Designing a nanobody against a HicB family antitoxin

The target is a type II toxin-antitoxin system HicB family antitoxin from the DPANN group.

Target sequence: MTQAFDVVVNEEYLNKKKVFVAHCLNLGIASQGNTIEEAMANIKDAIKLYLEENPEEAPDTEDLLPPMATRIFL

Starting nanobody, numbered sequentially along the chain: QVQLVESGGGSVQAGGSLRLSCAASGYTYSIYAMAWFRQAPGKGDERVAVINTDKGSTNYADSVKGRFTISQDNAKNTVYLQMNSLKPEDTALYYCASYRLLPGNIITKNWGQGTQVTVSS

In silico complex, binder last:
């Protein structure tokens, strides 16, 4: 059974340098990378490590739509 | 801010054994796990073993279960990988990694330079 996790990658500044931060919404953990690909690889590794120590926190997202991300203006 | 130095690599015939070491220094106070990864030519990185430095719990890739053992010293700043029953398929550059939990639930990794393991038929 494939487990699915909802990840949002944000561009953020760290010491005047842009980095990508991948946030796992289901688990409330995050990882960084200098590229989107690196941030995604790092969050996958972090999720695996986290669930090895906290297996009961594995989310059940199979019946839910993926999150929707947008920017709104006021 | 964490420096990792691997040692113990080398060449060995199939069926042989090697023991890798990884010493951590610098900002080690926030390290909660350490792991060994490997990269063979033409393949992506594979995490072969991980140890929780506080609890001592371990996990292994299926490809190495029963053959490789990860362990740590009493100070928990050095981890080892005992590699037994080595196969040519285990030939790779082996790196250690440290995992740190930063404020904001950010999990970050630091890598060593790696040590080459070559297993000949």
């Amino acid at each position: 059974m494939t487990q699915a996790f909802d990840v949002v990658v944000n561009e953020e500044y760290l010491n005047k340098k842009k980095v990508f931060v991948a946030h796992c919404l289901n688990l409330g953990i995050a990882s960084q990378g200098n590229t989107i690909e690196e941030a995604m690889a790092n969050i996958k590794d972090a999720i695996k490590l986290y669930l090895e120590e906290n297996p009961e926190e594995a989310p059940d997202t199979e019946d839910l739509l993926p999150p929707m991300a947008t920017r709104i203006f006021l | 801010q964490v420096q990792l130095v691997e040692s113990g690599g080398g060449s060995v015939q199939a069926g042989g054994s090697l023991r890798l070491s990884c010493a951590a220094s610098g900002y080690t106070y926030s390290i909660y796990a350490m792991a060994w990864f490997r990269q063979a030519p033409g393949k992506g990185d594979e995490r072969v073993a991980v140890i929780n430095t506080d609890k001592g719990s371990t996990n292994y890739a299926d490809s190495v279960k029963g053959r490789f053992t990860i362990s740590q010293d009493n100070a928990k700043n050095t981890v080892y990988l005992q590699m037994n029953s080595l196969k040519p398929e285990d030939t790779a550059l082996y790196y250690c990694a440290s995992y740190r939990l930063l404020p904001g639930n950010i999990i970050t990794k630091n890598w060593g330079q790696g040590t080459q393991v070559t297993v000949s038929s």

All structures here are computed, and every gain, loss or tie in binding is a prediction rather than a measurement.

What does Ile106Val, in the nanobody's CDR3, do to the starting design? Prediction: binding is about the same. Isoleucine only grazes target Ala30 and Gln32, while the smaller valine rests against Ala30. The starting design remains the template, the best design so far, on which each candidate is built.

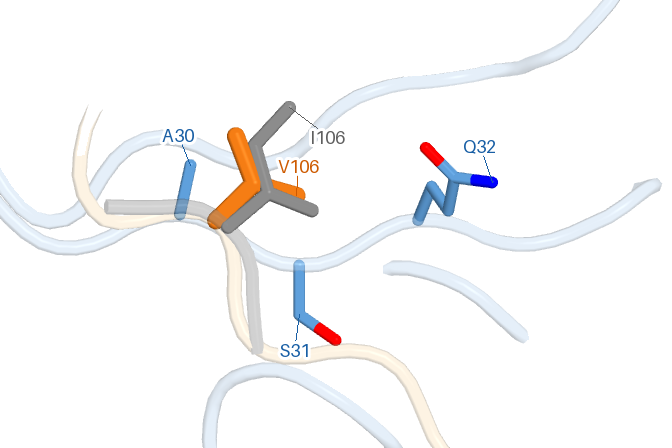
Ile106Val near target Ala30, Ser31 and Gln32, with the old side chain gray, the new one orange and target residues blue. Each close-up shows one of several predicted models, with close polar atoms joined by dashes; some don't hold up in repeat predictions, and the text doesn't count them.

What about Lys109Pro, also in CDR3? Prediction: binding is stronger. Lysine hydrogen-bonds to target Asn42 and forms a salt bridge with Asp45. Proline gives up both and lies against Asn42, while binder Ile106 gains contact with target Ser31. Proline's ring may steady the loop enough to outweigh the lost polar bonds. This candidate becomes the template.

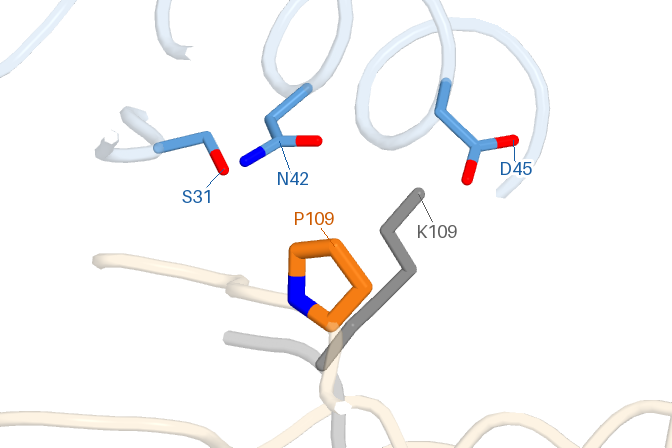
Lys109Pro with target Ser31, Asn42 and Asp45.

How does Ile106Val fare with Pro109 in place? Prediction: affinity is essentially unchanged. Both side chains touch the target strand at Ala30, Ser31 and Gln32, so isoleucine's extra carbon seems dispensable. The template keeps Ile106.

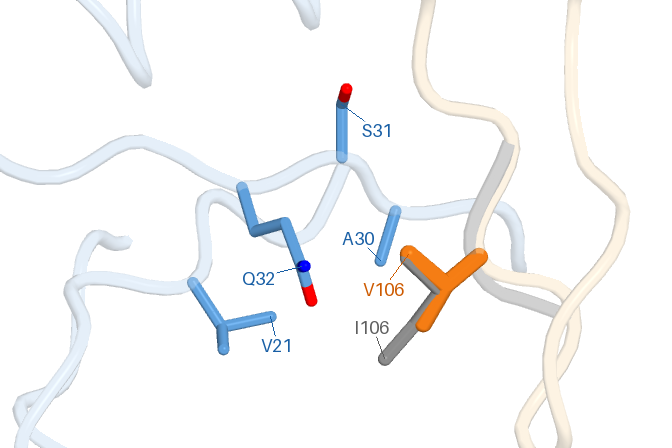
Ile106Val with target Val21, Ala30, Ser31 and Gln32.

What follows from Tyr32Val/Asn59Glu, in CDR1 and CDR2? Prediction: the pair is expected to reduce affinity greatly. Binder Tyr32 leans on Leu49 of the target helix, but valine makes no lasting contact. Glu59 touches target Glu52 as asparagine did, now bringing two negative charges together. Either mutation could be responsible, and neither is kept.

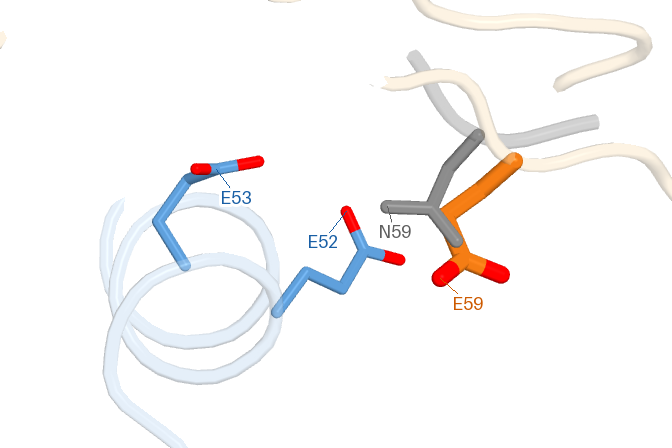
Asn59Glu with target Glu52 and Glu53.

How does Ala33Tyr/Ile106Gly, in CDR1 and CDR3, compare? Prediction: binding is far weaker. Binder Ala33 sits against target Leu49 and Ile106 against the strand, whereas the candidate cannot be placed reliably on the target. Tyrosine may be too large for alanine's spot, or glycine may leave the strand uncovered.

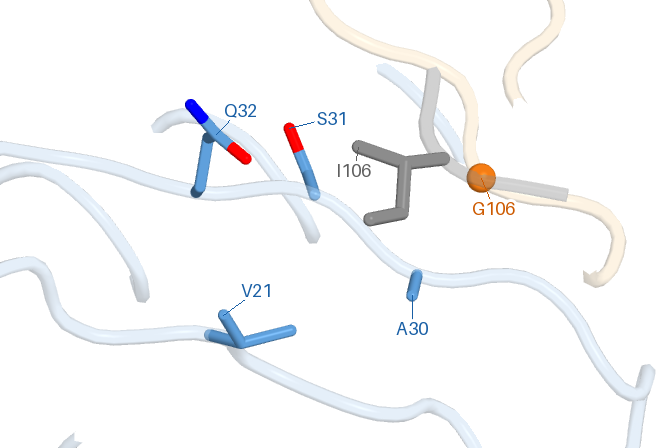
Ile106Gly with target Val21, Ala30, Ser31 and Gln32.

Does Lys55Arg in CDR2 make a difference? Prediction: affinity holds about level. Lysine only brushes target Glu53, while arginine forms a salt bridge with it and a hydrogen bond to its backbone. The added bonds bring no clear benefit, perhaps because water competes for them. Lys55 stays.

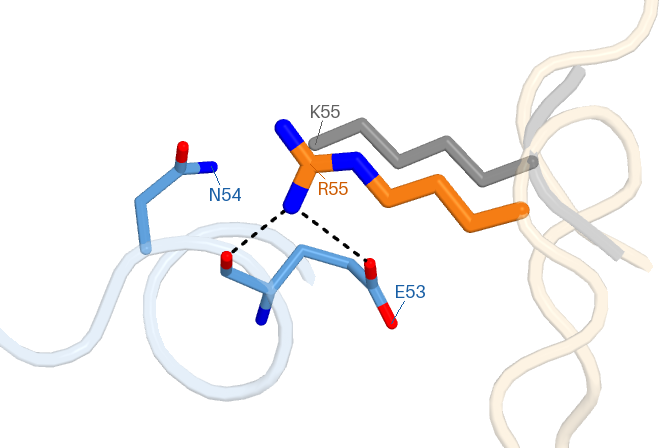
Lys55Arg with target Glu53 and Asn54.

What happens with Tyr32His/Asn105Gln, in CDR1 and CDR3? Prediction: a large drop in affinity is expected. In the template, binder Tyr32 touches target Leu49, and Asn105 hydrogen-bonds to the backbone of target Gly28 and pairs backbone to backbone with Ala30. The candidate has no dependable binding mode. Histidine is more polar and glutamine reaches farther, but their effects cannot be separated.

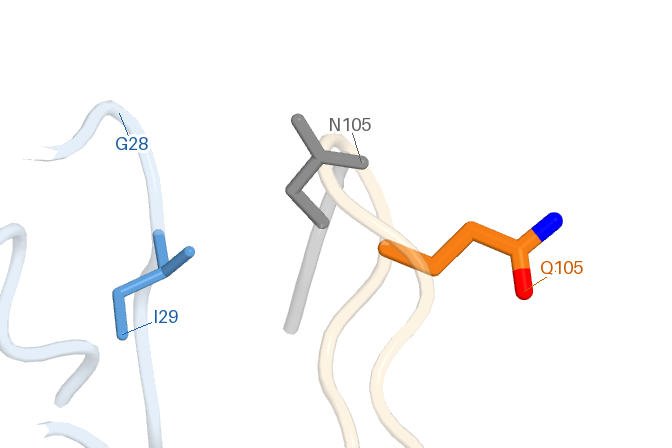
Asn105Gln overlaid on the template's pose, with target Gly28 and Ile29.

And Tyr32Leu alone, in CDR1? Prediction: binding is comparable to the template's. Leucine makes only glancing contact with target Leu49, and binder framework residue Arg47 now meets the like-charged target Lys48. An aromatic ring appears unnecessary at position 32, though the template retains tyrosine.

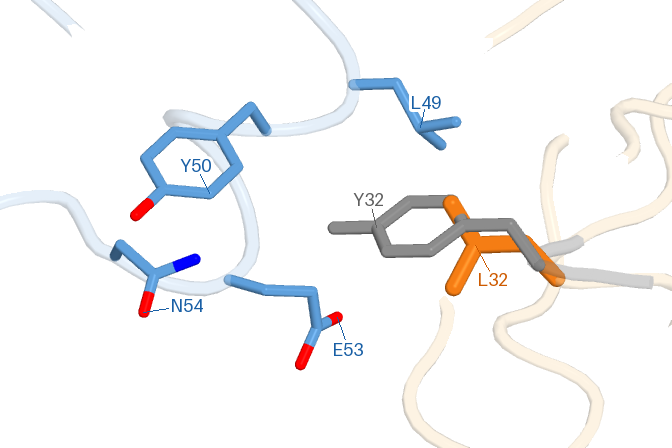
Tyr32Leu with target Leu49, Tyr50, Glu53 and Asn54.

What is the effect of Tyr99Arg in CDR3? Prediction: it is expected to reduce affinity sharply. Tyrosine hydrogen-bonds to target Asp45 and lies across Asp45 and Leu49. Arginine could in principle pair with the aspartate, yet no reliable complex emerges. A flexible, charged chain is probably a poor substitute for a ring beside leucine.

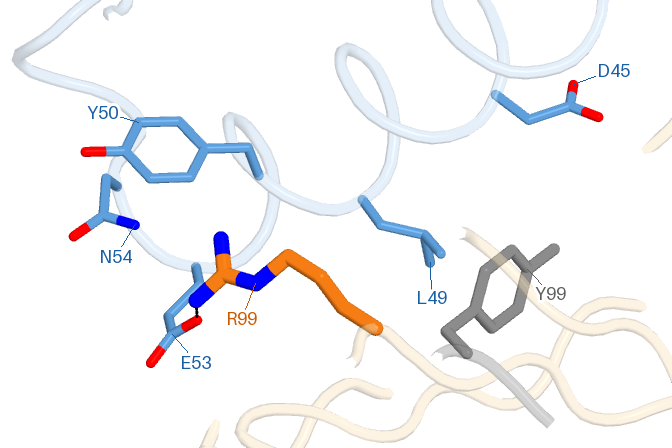
Tyr99Arg with target Asp45, Leu49, Tyr50, Glu53 and Asn54.

Where does Tyr99Phe/Ile106Val, both in CDR3, lead? Prediction: the pair is expected to enhance affinity. Phenylalanine loses the hydrogen bond to target Asp45 but still covers Asp45 and Leu49. Valine keeps Ala30 and Ser31 and releases Gln32, while binder Thr108 gains hydrogen bonds to target Ser31 and the Gln32 backbone. Ile106Val alone was neutral, which points to phenylalanine or to the combination. Both mutations enter the template.

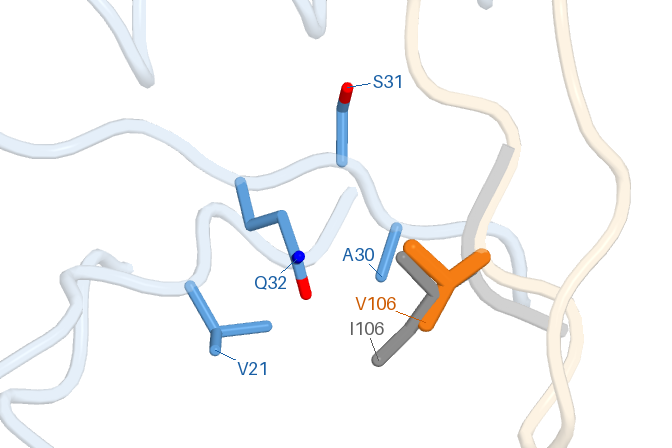
Ile106Val with target Val21, Ala30, Ser31 and Gln32.

What does Val106Tyr do to this template? Prediction: binding is much weaker. The ring touches target Val21 and Ala30 in place of Ala30 and Ser31. Binder Ile107 gains contact with target Ile29 and Tyr50, but Thr108 loses both hydrogen bonds. The bulk seems to shift the loop along the strand, and valine stays.

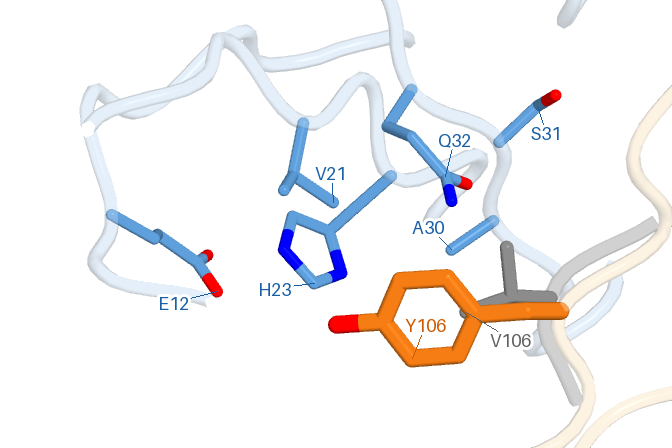
Val106Tyr with target Glu12, Val21, His23, Ala30, Ser31 and Gln32.

How about Asn105Gly/Pro109Lys in CDR3? Prediction: affinity falls steeply. Binder Asn105 bonds to target Gly28 and Ala30, and Pro109 touches Asn42, but the candidate's position on the target is uncertain. Restoring lysine undoes an earlier gain, and glycine may loosen the loop further. Since the starting design docked with Lys109, glycine is a suspect, though it is not tested alone.

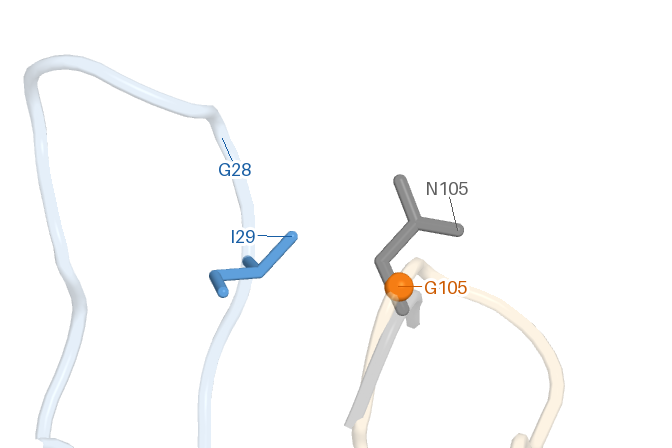
Asn105Gly with target Gly28 and Ile29.

What comes of Leu102Phe/Pro109Trp, also in CDR3? Prediction: binding is substantially weaker. Binder Leu102 scarcely reaches target Gln32, and Pro109 rests on Asn42. With two larger aromatic residues, no trustworthy arrangement is found. Crowding or the loss of proline's rigidity might explain this.

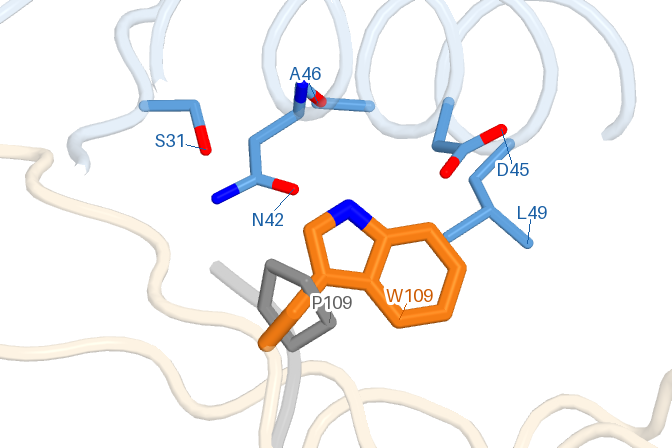
Pro109Trp overlaid on the template's pose, with target Ser31, Asn42, Asp45, Ala46 and Leu49.

How does the CDR3 pair Phe99Val/Val106Ala perform? Prediction: it is expected to reduce affinity markedly. The template covers target Asp45 and Leu49 with Phe99, and Ala30 and Ser31 with Val106, while the candidate does not dock convincingly. Shrinking both side chains plausibly removes too much packing from helix and strand at once.

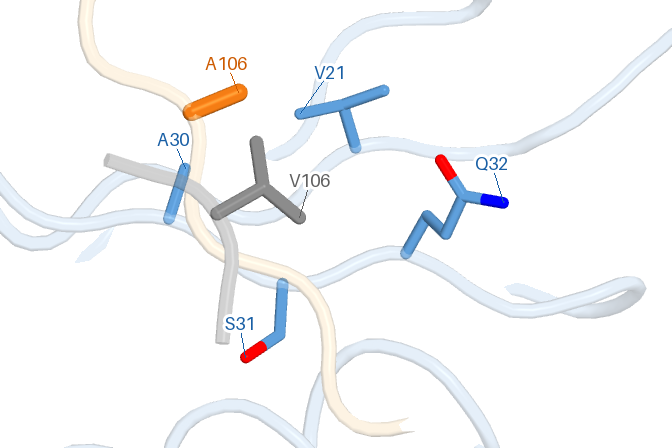
Val106Ala with target Val21, Ala30, Ser31 and Gln32.

Does Val106Thr change matters? Prediction: affinity is roughly preserved. Threonine has valine's branched shape and likewise touches target Ala30 and Ser31, suggesting that shape counts for more here than being wholly nonpolar. Binder Thr108 loses its two hydrogen bonds without evident cost, so their loss alone is unlikely to explain Val106Tyr. The template keeps valine.

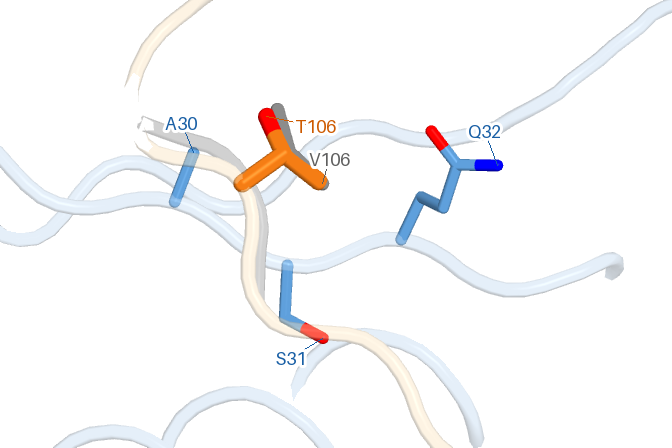
Val106Thr with target Ala30, Ser31 and Gln32.

What results from Val106Tyr/Thr108His? Prediction: binding is far weaker. In the template these binder residues together span target Ala30, Ser31 and Gln32, but the candidate has no well-defined placement. Val106Tyr already carried a large penalty alone, so little can be concluded about histidine.

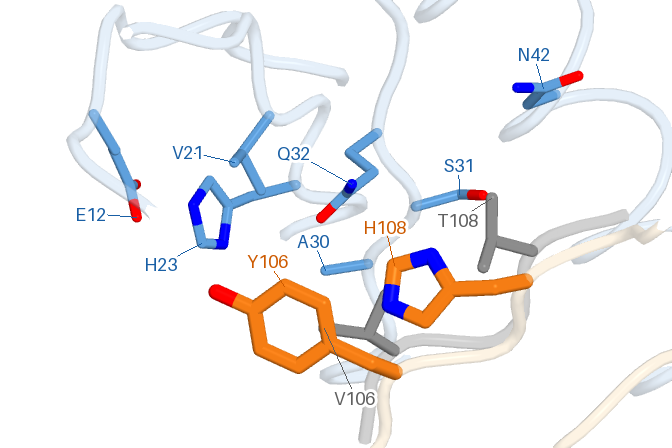
Val106Tyr/Thr108His with target Glu12, Val21, His23, Ala30, Ser31, Gln32 and Asn42.

What does Val50Ile in CDR2 bring? Prediction: a large loss of affinity. Both side chains contact target Leu49, and binder Thr108 loses its hydrogen bond to target Ser31. These contacts do not explain the size of the loss, although the extra carbon may crowd a tight spot. Val50 stays.

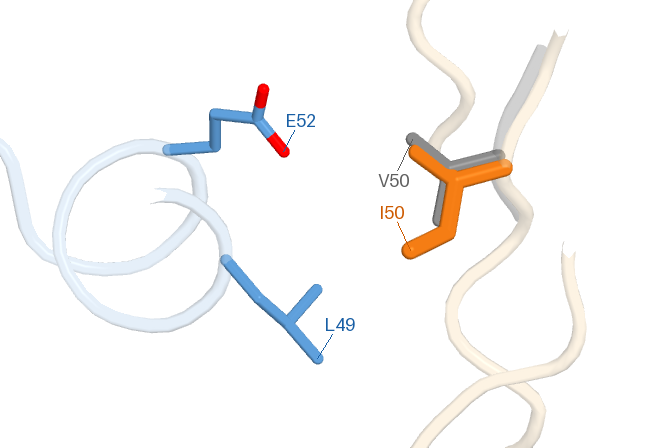
Val50Ile with target Leu49 and Glu52.

The best design overall carries Tyr99Phe/Ile106Val/Lys109Pro. Its predicted binding is far stronger than the starting design's, and its modelled interface is moderately confident.

Final nanobody: QVQLVESGGGSVQAGGSLRLSCAASGYTYSIYAMAWFRQAPGKGDERVAVINTDKGSTNYADSVKGRFTISQDNAKNTVYLQMNSLKPEDTALYYCASFRLLPGNVITPNWGQGTQVTVSS

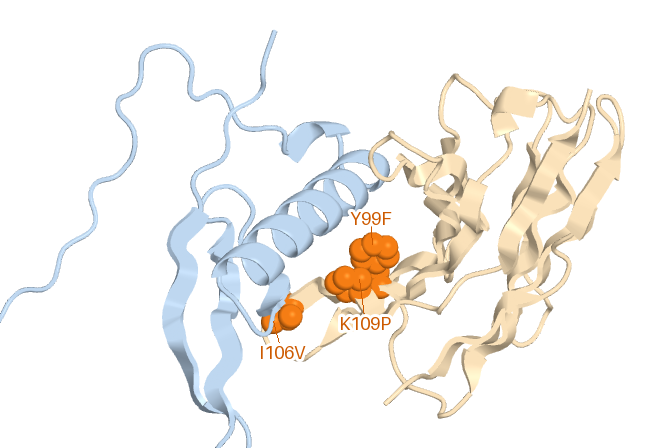
The final complex, with the target pale blue, the nanobody pale orange and the side chains that differ from the start as orange spheres.

The predictions favor a binder that holds both the target's strand and its helix. Along the strand, binder Asn105 and Ile107 make backbone hydrogen bonds with target Ala30, Asn105 also bonds to Gly28, and Thr108 reaches Ser31 and Gln32. Position 106 suits a modest branched side chain such as valine, isoleucine or threonine.

On the helix, target Leu49 is the hub, surrounded by binder Tyr32, Ala33, Val50 and Phe99. The predictions favor an aromatic ring at 99, valine at 50, tyrosine or leucine at 32, and proline at 109 beside target Asn42. Binder Arg47 and Asn59 meet target Glu52, and Asn52 and Ser57 meet Glu53, but an added salt bridge from position 55 brings no expected gain.

The predictions weigh against arginine at 99, tyrosine at 106 and isoleucine at 50. Replacing Asn105, enlarging Ala33, placing an acid at 59 and shrinking 99 or 106 below the favored sizes also look risky, though these appear only in paired mutations. Overall, a close fit seems to matter more to this target than additional polar bonds.